# Side-chain changes in a minibinder for a domain of glucosamine inositolphosphorylceramide transferase 1

The target was the glucosamine inositolphosphorylceramide transferase 1 N-terminal domain-containing protein from Oceanihabitans sediminis.

Target sequence: MQSLKPIKLPKDEFWADPFLFPYKGEAYVFFEIYSYKTKLGKISCGRIQNNEIVEVQDILDFDYHLSYPFIFEEDDSIFMIPETSDNNQVEIYKCESFPNKWSLYATAFEGEKIVDTSYYKDENGQRWLFLNKAFGEHSSNLYIYKIDSLKLNKIETHKKNPVIIDTRLAKMQVRFSI

Starting binder: GKYLFIYKIKEPDGSIEIRIEIDKETGKVDIDVNVEPESPKVFRRYLRLITRIIVETLNYFNRYLS

Structure prediction before any mutation:
């Protein structure tokens, strides 16, 4: 077992929200780089080699904040759902050339501030989105939706949404099904 | 049959327990989440962690156990 090595970061940045993605025998990590100068996150990618992240390059870098690069493969295509609440919608990107060429594939929830979107396709082929809706600076709740496809043409809310509610004061116990 | 995944996570500022039960025959998933934060300001970070655990568990099950 190799020991882990700490990563030295530039002073004006922090790195967050790593998502691992294996591709053609290599381990890639997609993550947020937040700049204290611009006060914006961008999505970057590197390759893990000898317990280090090498060949770091920018993947998505817009004039609004990006984080939480949920990356996944479906039907031989690669997709990413970054957090784009700063642009008031959910955005799904499709990889045109791995790792650095991506195009906007679909949008949804226009006008809403949504954070931390994740995706799951169950064994019966039903597609699910998990996402948090932010309510001010300190509160957010978990929502689950059924979707027809990654084009987001039909979105059905879970009957118990929000399935987890931020109580802010006490322990929480919640139960729900999908 | 049924599969049960239990996560017990102790954070410096609270604790999280997640139970995920998957019915292999029907595909029904039942999720039970317990959170005891020391401060309400940390709850959003816990939701992110909870969501990642749930989704990663479901994707693991679908890929390897279904």
């Amino acid at each position: 077992m190799q020991s882990l090595k700490p990563i030295k970061l530039p002073k004006d940045e922090f790195w967050a929200d790593p998502f691992l993605f294996p591709y053609k025998g290599e381990a890639y990590v997609f993550f947020e780089i937040y700049s204290y100068k611009t006060k914006l996150g961008k999505i970057s990618c590197g390759r893990i080699q000898n317990n280090e992240i090498v060949e770091v390059q920018d993947i998505l870098d817009f004039d609004y904040h990006l984080s939480y690069p949920f990356i996944f493969e479906e039907d031989d295509s690669i997709f990413m759902i970054p957090e784009t609440s700063d642009n008031n919608q959910v955005e799904i990107y499709k990889c045109e050339s791995f790792p650095n060429k991506w195009s906007l594939y679909a949008t949804a929830f226009e006008g809403e501030k949504i954070v931390d979107t994740s995706y799951y396709k169950d064994e019966n082929g039903q597609r699910w989105l998990f996402l948090n809706k932010a309510f001010g600076e300190h509160s957010s709740n978990l929502y689950i939706y059924k979707i027809d496809s990654l084009k987001l043409n039909k979105i059905e809310t879970h009957k118990k949404n929000p399935v987890i509610i931020d109580t802010r004061l006490a322990k929480m116990q919640v139960r729900f099904s999908i | 049959g049924k599969y049960l995944f239990i996560y017990k996570i102790k954070e410096p500022d609270g604790s999280i327990e997640i139970r995920i039960e998957i019915d292999k025959e029907t595909g029904k998933v039942d999720i039970d989440v317990n959170v005891e934060p020391e401060s309400p300001k940390v709850f959003r970070r816990y939701l992110r962690l909870i969501t990642r655990i749930i989704v990663e568990t479901l994707n693991y099950f679908n890929r390897y156990l279904s």

All structures and outcomes here were computed, and none was measured in an assay.

## Trial 1: Ile31Tyr, Val33Arg, Ile54Phe, Phe61Trp

In the binder's third strand, Ile31 and Val33 made backbone hydrogen bonds with target Phe176 and Val174. In its helix, Ile54 rested on target Phe130 and Phe61 grazed target Glu123. The variant was predicted to fall far short of the starting design. No reliable pose emerged; the larger side chains may have crowded the interface.

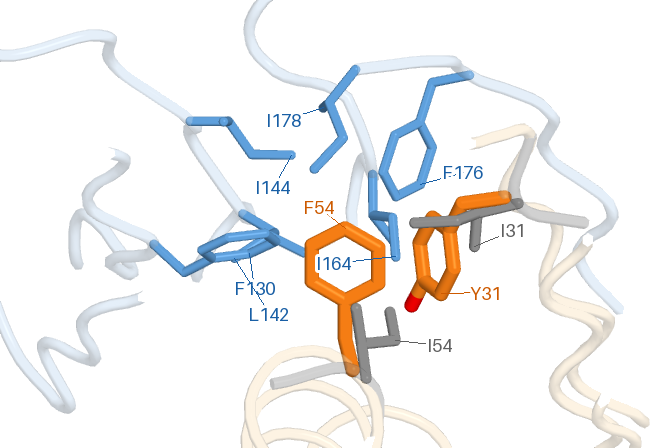
Ile54Phe and Ile31Tyr, laid onto the earlier pose near target Phe130 and Phe176, with old side chains gray, new ones orange and target residues blue. Dashes in these pictures mark polar contacts in a single prediction; the discussion ignores those that don't recur across predictions.

## Trial 2: Val29Ala, Asp32Glu, Phe61Tyr

Binder Val29 paired with and leaned on target Ile178, Asp32 formed a salt bridge with target Arg175, and Phe61 brushed target Glu123. These changes were likely an improvement, and the variant became the current lead. Ala29 kept the backbone bond, Glu32 reached target Gln173, and Tyr61 hydrogen-bonded to target Glu123. The added polar contacts may have helped, though no change was isolated.

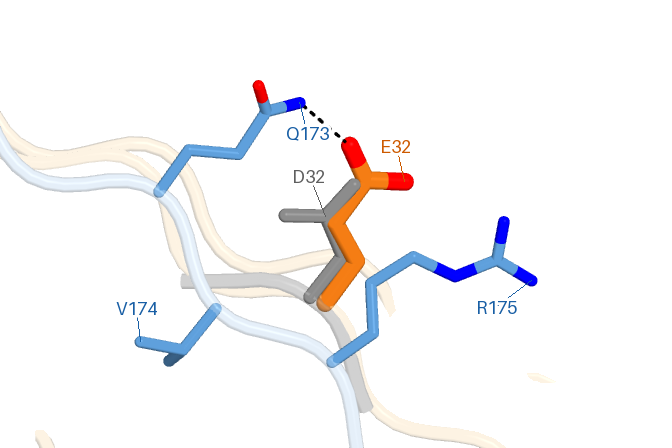
Asp32Glu beside target Gln173 and Arg175.

## Trial 3: Ile18Val, Val35Met, Thr51Val, Val55Ile

Binder Ile18 had no lasting target contact, and Val35 paired with target Met172. On the helix, Thr51 skimmed target Phe130 and Leu142, while Val55 met target Phe70, Ser118 and Phe130. Predicted affinity probably rose above the current lead's, and all four changes were carried forward. Met35 and Ile55 kept their partners, and Val51 settled against target Phe130 and Leu142. Replacing a hydroxyl with a methyl plausibly suited that hydrophobic patch, but credit stayed with the group.

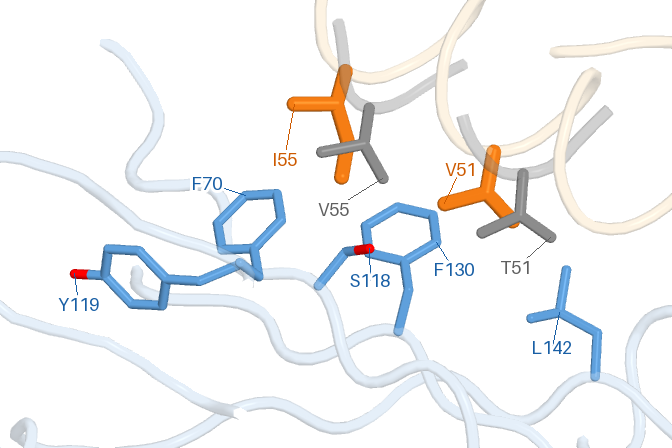
Val55Ile and Thr51Val near target Phe70, Phe130 and Leu142.

## Trial 4: Lys28Ile, Glu32Trp, Pro40Tyr, Tyr61Ile

Binder Lys28 lay loosely by target Ser177 and Ile178, Glu32 engaged target Gln173 and Arg175, Pro40 touched target Arg168, and Tyr61 bonded to target Glu123. The computed effect on binding, judged against the current lead, was a reduction. Trp32 merely lay against target Arg175, Tyr40 met target Asp166 instead, and Ile61 lost contact. The forfeited polar interactions may have contributed.

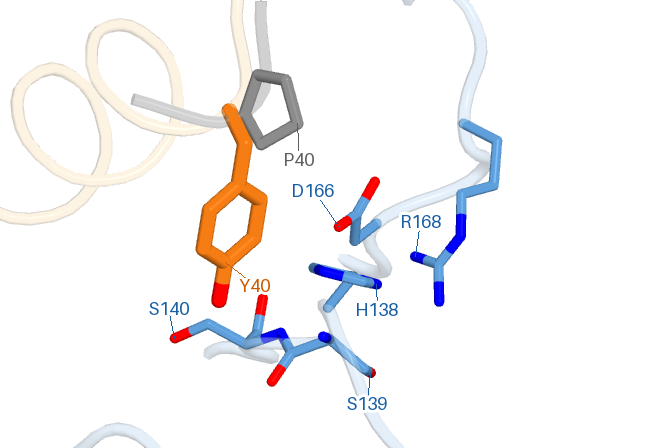
Pro40Tyr near target Asp166 and Arg168.

## Trial 5: Leu47Ala

Leu47, in the binder's helix, nestled among target Asn132, Ser140, Leu142 and Ile164. Carrying alanine there, the modelled complex appeared far less stable than the current lead. Ala47 made no consistent contact. This lone change suggested that the site needed filling and that a methyl group was too short.

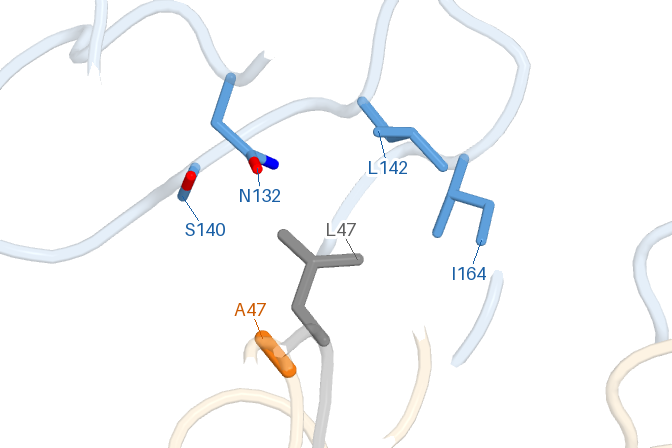
Leu47Ala among target Asn132, Ser140, Leu142 and Ile164.

## Trial 6: Lys24Arg, Leu47Tyr, Arg48Met, Arg52Leu

Binder Lys24 grazed target Glu123, Leu47 filled the site by target Leu142, Arg48 formed salt bridges with target Asp17 and Asp116, and Arg52 touched target Phe19. The variant was predicted to underperform the current lead badly. It could not be placed with confidence. Methionine could not replace the salt bridges, and tyrosine may have fitted poorly at 47, but the causes were inseparable.

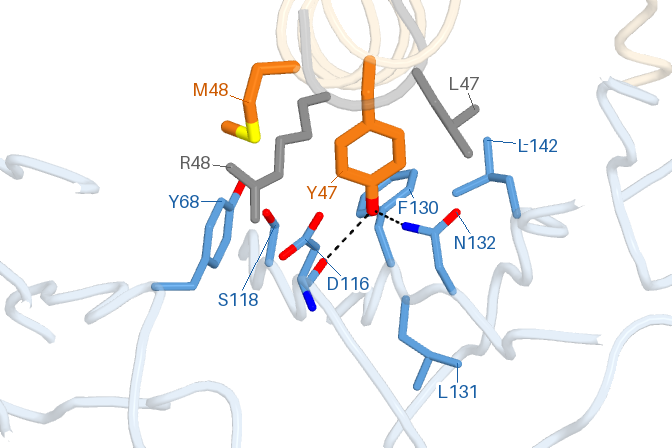
Leu47Tyr and Arg48Met near target Tyr68, Asp116 and Leu142.

## Trial 7: Ala29Ser, Phe43Ile, Arg52Lys, Ser66Asn

Binder Ala29 paired with target Ile178, and Phe43 covered target Ile164, Asp166 and Met172. Arg52 touched target Phe19, while Ser66 just reached target Glu123. The set was likely a wash and was not kept. Ser29 preserved the pairing, Ile43 retained only target Asp166, and Lys52 lost contact, as did Tyr61. New interactions may have compensated, including an Asn66 hydrogen bond to target Glu123 and a salt bridge from binder Arg44 to target Glu83.

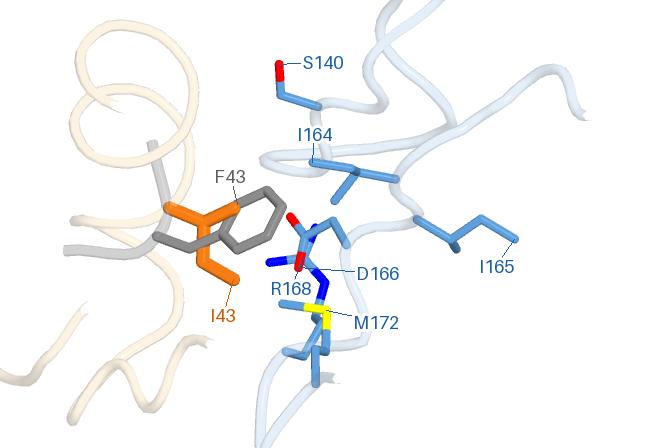
Phe43Ile near target Ile164, Asp166 and Met172.

## Trial 8: Leu47Ile, Leu58Glu, Tyr61Leu

Along the binder's helix, Leu47 sat by target Leu142 and Ile164, Leu58 lay on target Tyr120 and Ile178, and Tyr61 bonded to target Glu123. Computed affinity probably sank far below the current lead's. The pose shifted: Ile47 kept only target Leu142, Glu58 hydrogen-bonded to target His158, and Leu61 disengaged. A charge in place of hydrophobic packing at 58 may have helped displace the helix.

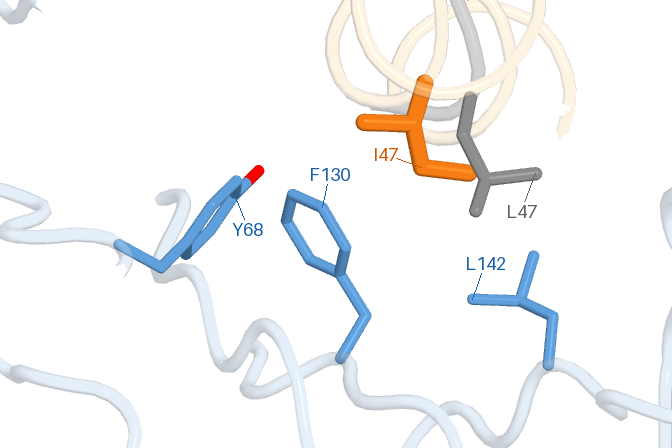
Leu47Ile near target Phe130 and Leu142, with the old binder laid onto the new pose.

## Trial 9: Ile55Gly

Binder Ile55 pressed against target Phe70, Ser118 and Phe130. The predicted effect of glycine on binding was a large reduction from the current lead. Gly55 scarcely reached the target. Removing the side chain presumably left a cavity, and glycine's flexibility may also have weakened the helix.

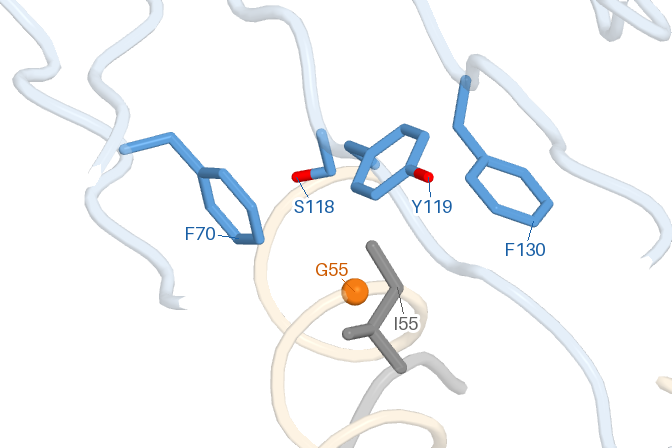
Ile55Gly beside target Phe70, Ser118 and Phe130.

## Trial 10: Ala29Gln, Asp30Arg, Glu36Arg, Tyr61Asn

Binder Ala29 paired with target Ile178, Asp30 and Tyr61 hydrogen-bonded to target Ser177 and Glu123, respectively, and Glu36 formed a salt bridge with target Lys171. With these changes, the modelled complex appeared much less stable than the current lead. Gln29 lost the backbone bond, and the other new residues found no steady partner. The arginines may have been unwelcome along a target edge already bearing Lys171 and Arg175.

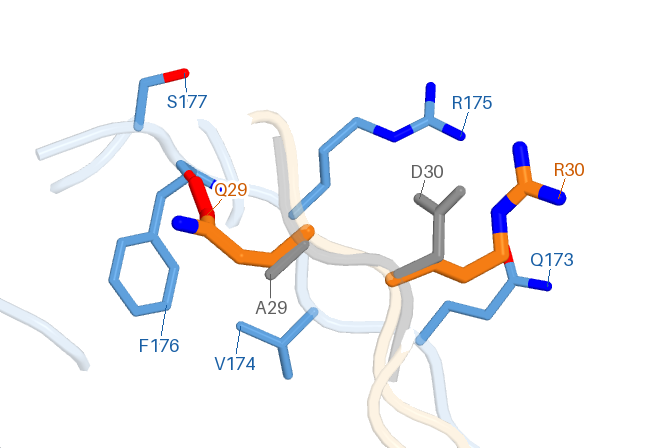
Ala29Gln and Asp30Arg near target Arg175, Phe176 and Ser177, with the old binder laid onto the new pose.

## Trial 11: Glu32Ala

Binder Glu32 had a hydrogen bond to target Gln173 and a salt bridge with target Arg175. The alanine variant was predicted to perform like the current lead, which kept its glutamate. Ala32 still touched target Arg175 but made neither polar interaction. Those interactions apparently added little, perhaps because water competed for them, so their loss probably did not explain trial 4 by itself.

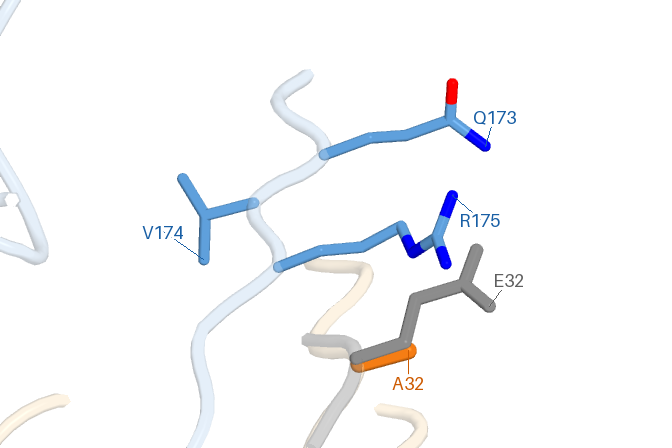
Glu32Ala beside target Gln173 and Arg175.

## Trial 12: Leu47Ile, Arg48Glu, Ile55Leu

Binder Leu47 occupied the site by target Leu142, Arg48 bridged target Asp17 and Asp116, and Ile55 met target Phe70, Ser118 and Phe130. These changes were likely a major setback. Glu48 put a negative charge near target Asp116, Ile47 kept only target Leu142 and Ile164, and Leu55 only target Phe130. Repulsion and poorer packing could both have contributed.

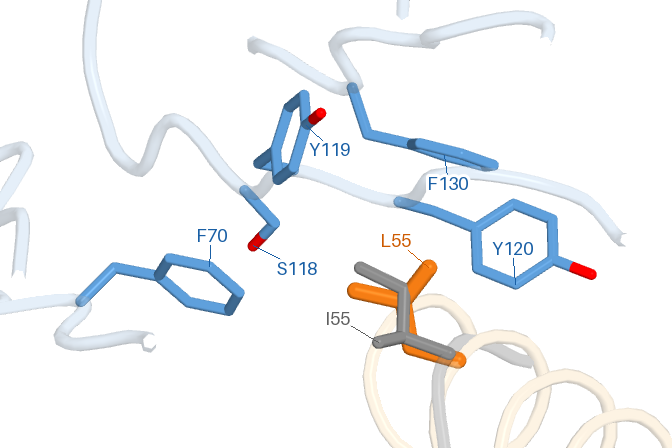
Ile55Leu near target Phe70, Ser118 and Phe130.

## Trial 13: Lys28Arg, Asp30Ser, Glu32Asp, Ile54Ser

Binder Lys28 skirted target Ser177 and Ile178, Asp30 bonded to target Ser177, Glu32 engaged target Gln173 and Arg175, and Ile54 rested on target Phe130. Predicted affinity probably dropped far below the current lead's. No dependable pose was found. A small polar serine facing target Phe130 was one suspect, though it was never tested alone.

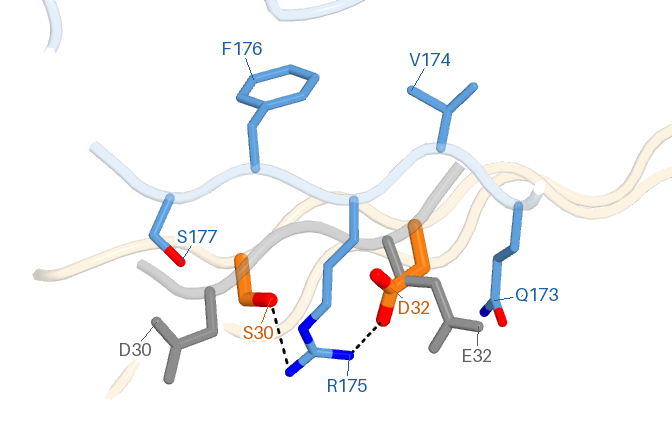
Glu32Asp and Asp30Ser near target Gln173, Arg175 and Ser177.

## Trial 14: Ile55Val

Binder Ile55 contacted target Phe70, Ser118 and Phe130. The computed effect of valine, judged against the current lead, was neutral, and isoleucine stayed. Val55 kept the same partners, so either beta-branched side chain seemed sufficient. The gain in trial 3 therefore probably owed more to its other changes.

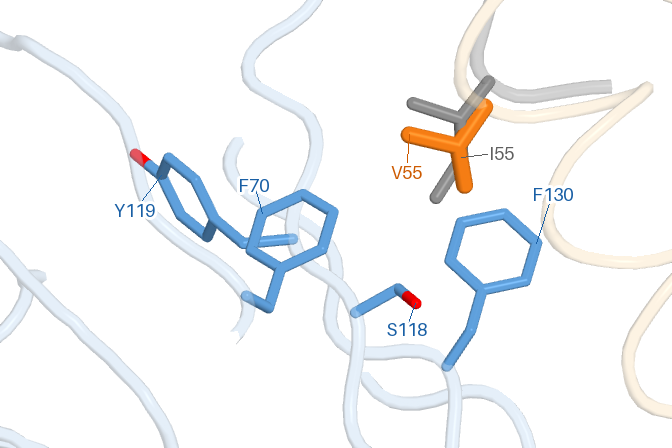
Ile55Val beside target Phe70, Ser118 and Phe130.

## Trial 15: Ile16Leu

Ile16, in the binder's second strand, had no persistent contact with the target. Carrying leucine, the modelled complex appeared more stable than the current lead, and the change was kept. Leu16 also stayed clear of the target. Binder Arg44, Ile50 and Ile54 gained contacts with target Ser140, Ile164 and Phe176, respectively, while binder Leu47 and Arg52 lost some. An adjustment within the binder's fold was possible, but the contacts gave no clear explanation.

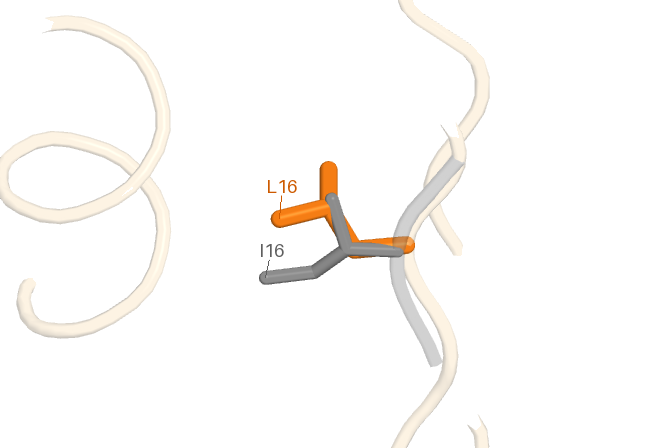
Ile16Leu, with no target residue close enough to draw.

## The final design and the target's preferences

The best design came from trial 15 and was predicted to bind far better than the start. It carried Ile16Leu, Ile18Val, Val29Ala, Asp32Glu, Val35Met, Thr51Val, Val55Ile and Phe61Tyr.

Final binder: GKYLFIYKIKEPDGSLEVRIEIDKETGKADIEVNMEPESPKVFRRYLRLIVRIIIETLNYYNRYLS

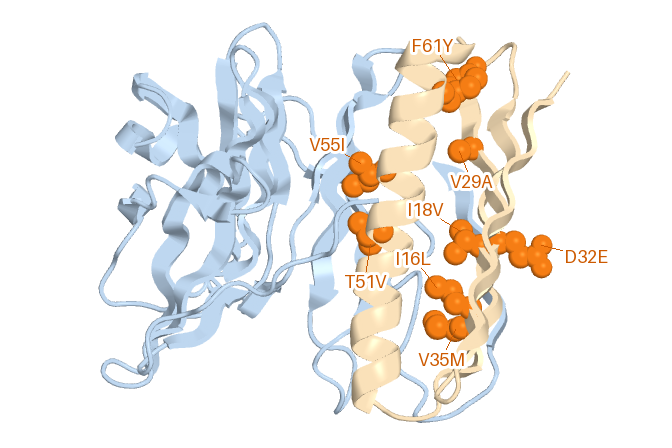
The final complex, with the target pale blue, the binder pale orange and side chains that differ from the start as orange spheres.

The predictions favored a binder strand that paired, through positions 29, 31, 33 and 35, with the target's backbone from Ile178 to Met172. Small residues served at binder position 29, and the charge at 32 was dispensable.

On the binder's helix, the clearest preferences were for leucine at 47, near target Ser140 and Ile164, and isoleucine or valine at 55, against target Phe70 and Phe130. Evidence from combined changes also favored hydrophobic residues at binder positions 51, 54 and 58, arginine at 48 facing target Asp17 and Asp116, and, more tentatively, tyrosine at 61 by target Glu123.

Above all, the predictions argued against stripping the side chain from binder position 47 or 55. Less directly, they warned against an acid at 48 or 58, serine or a bulky ring at 54, and added arginines along the pairing strand.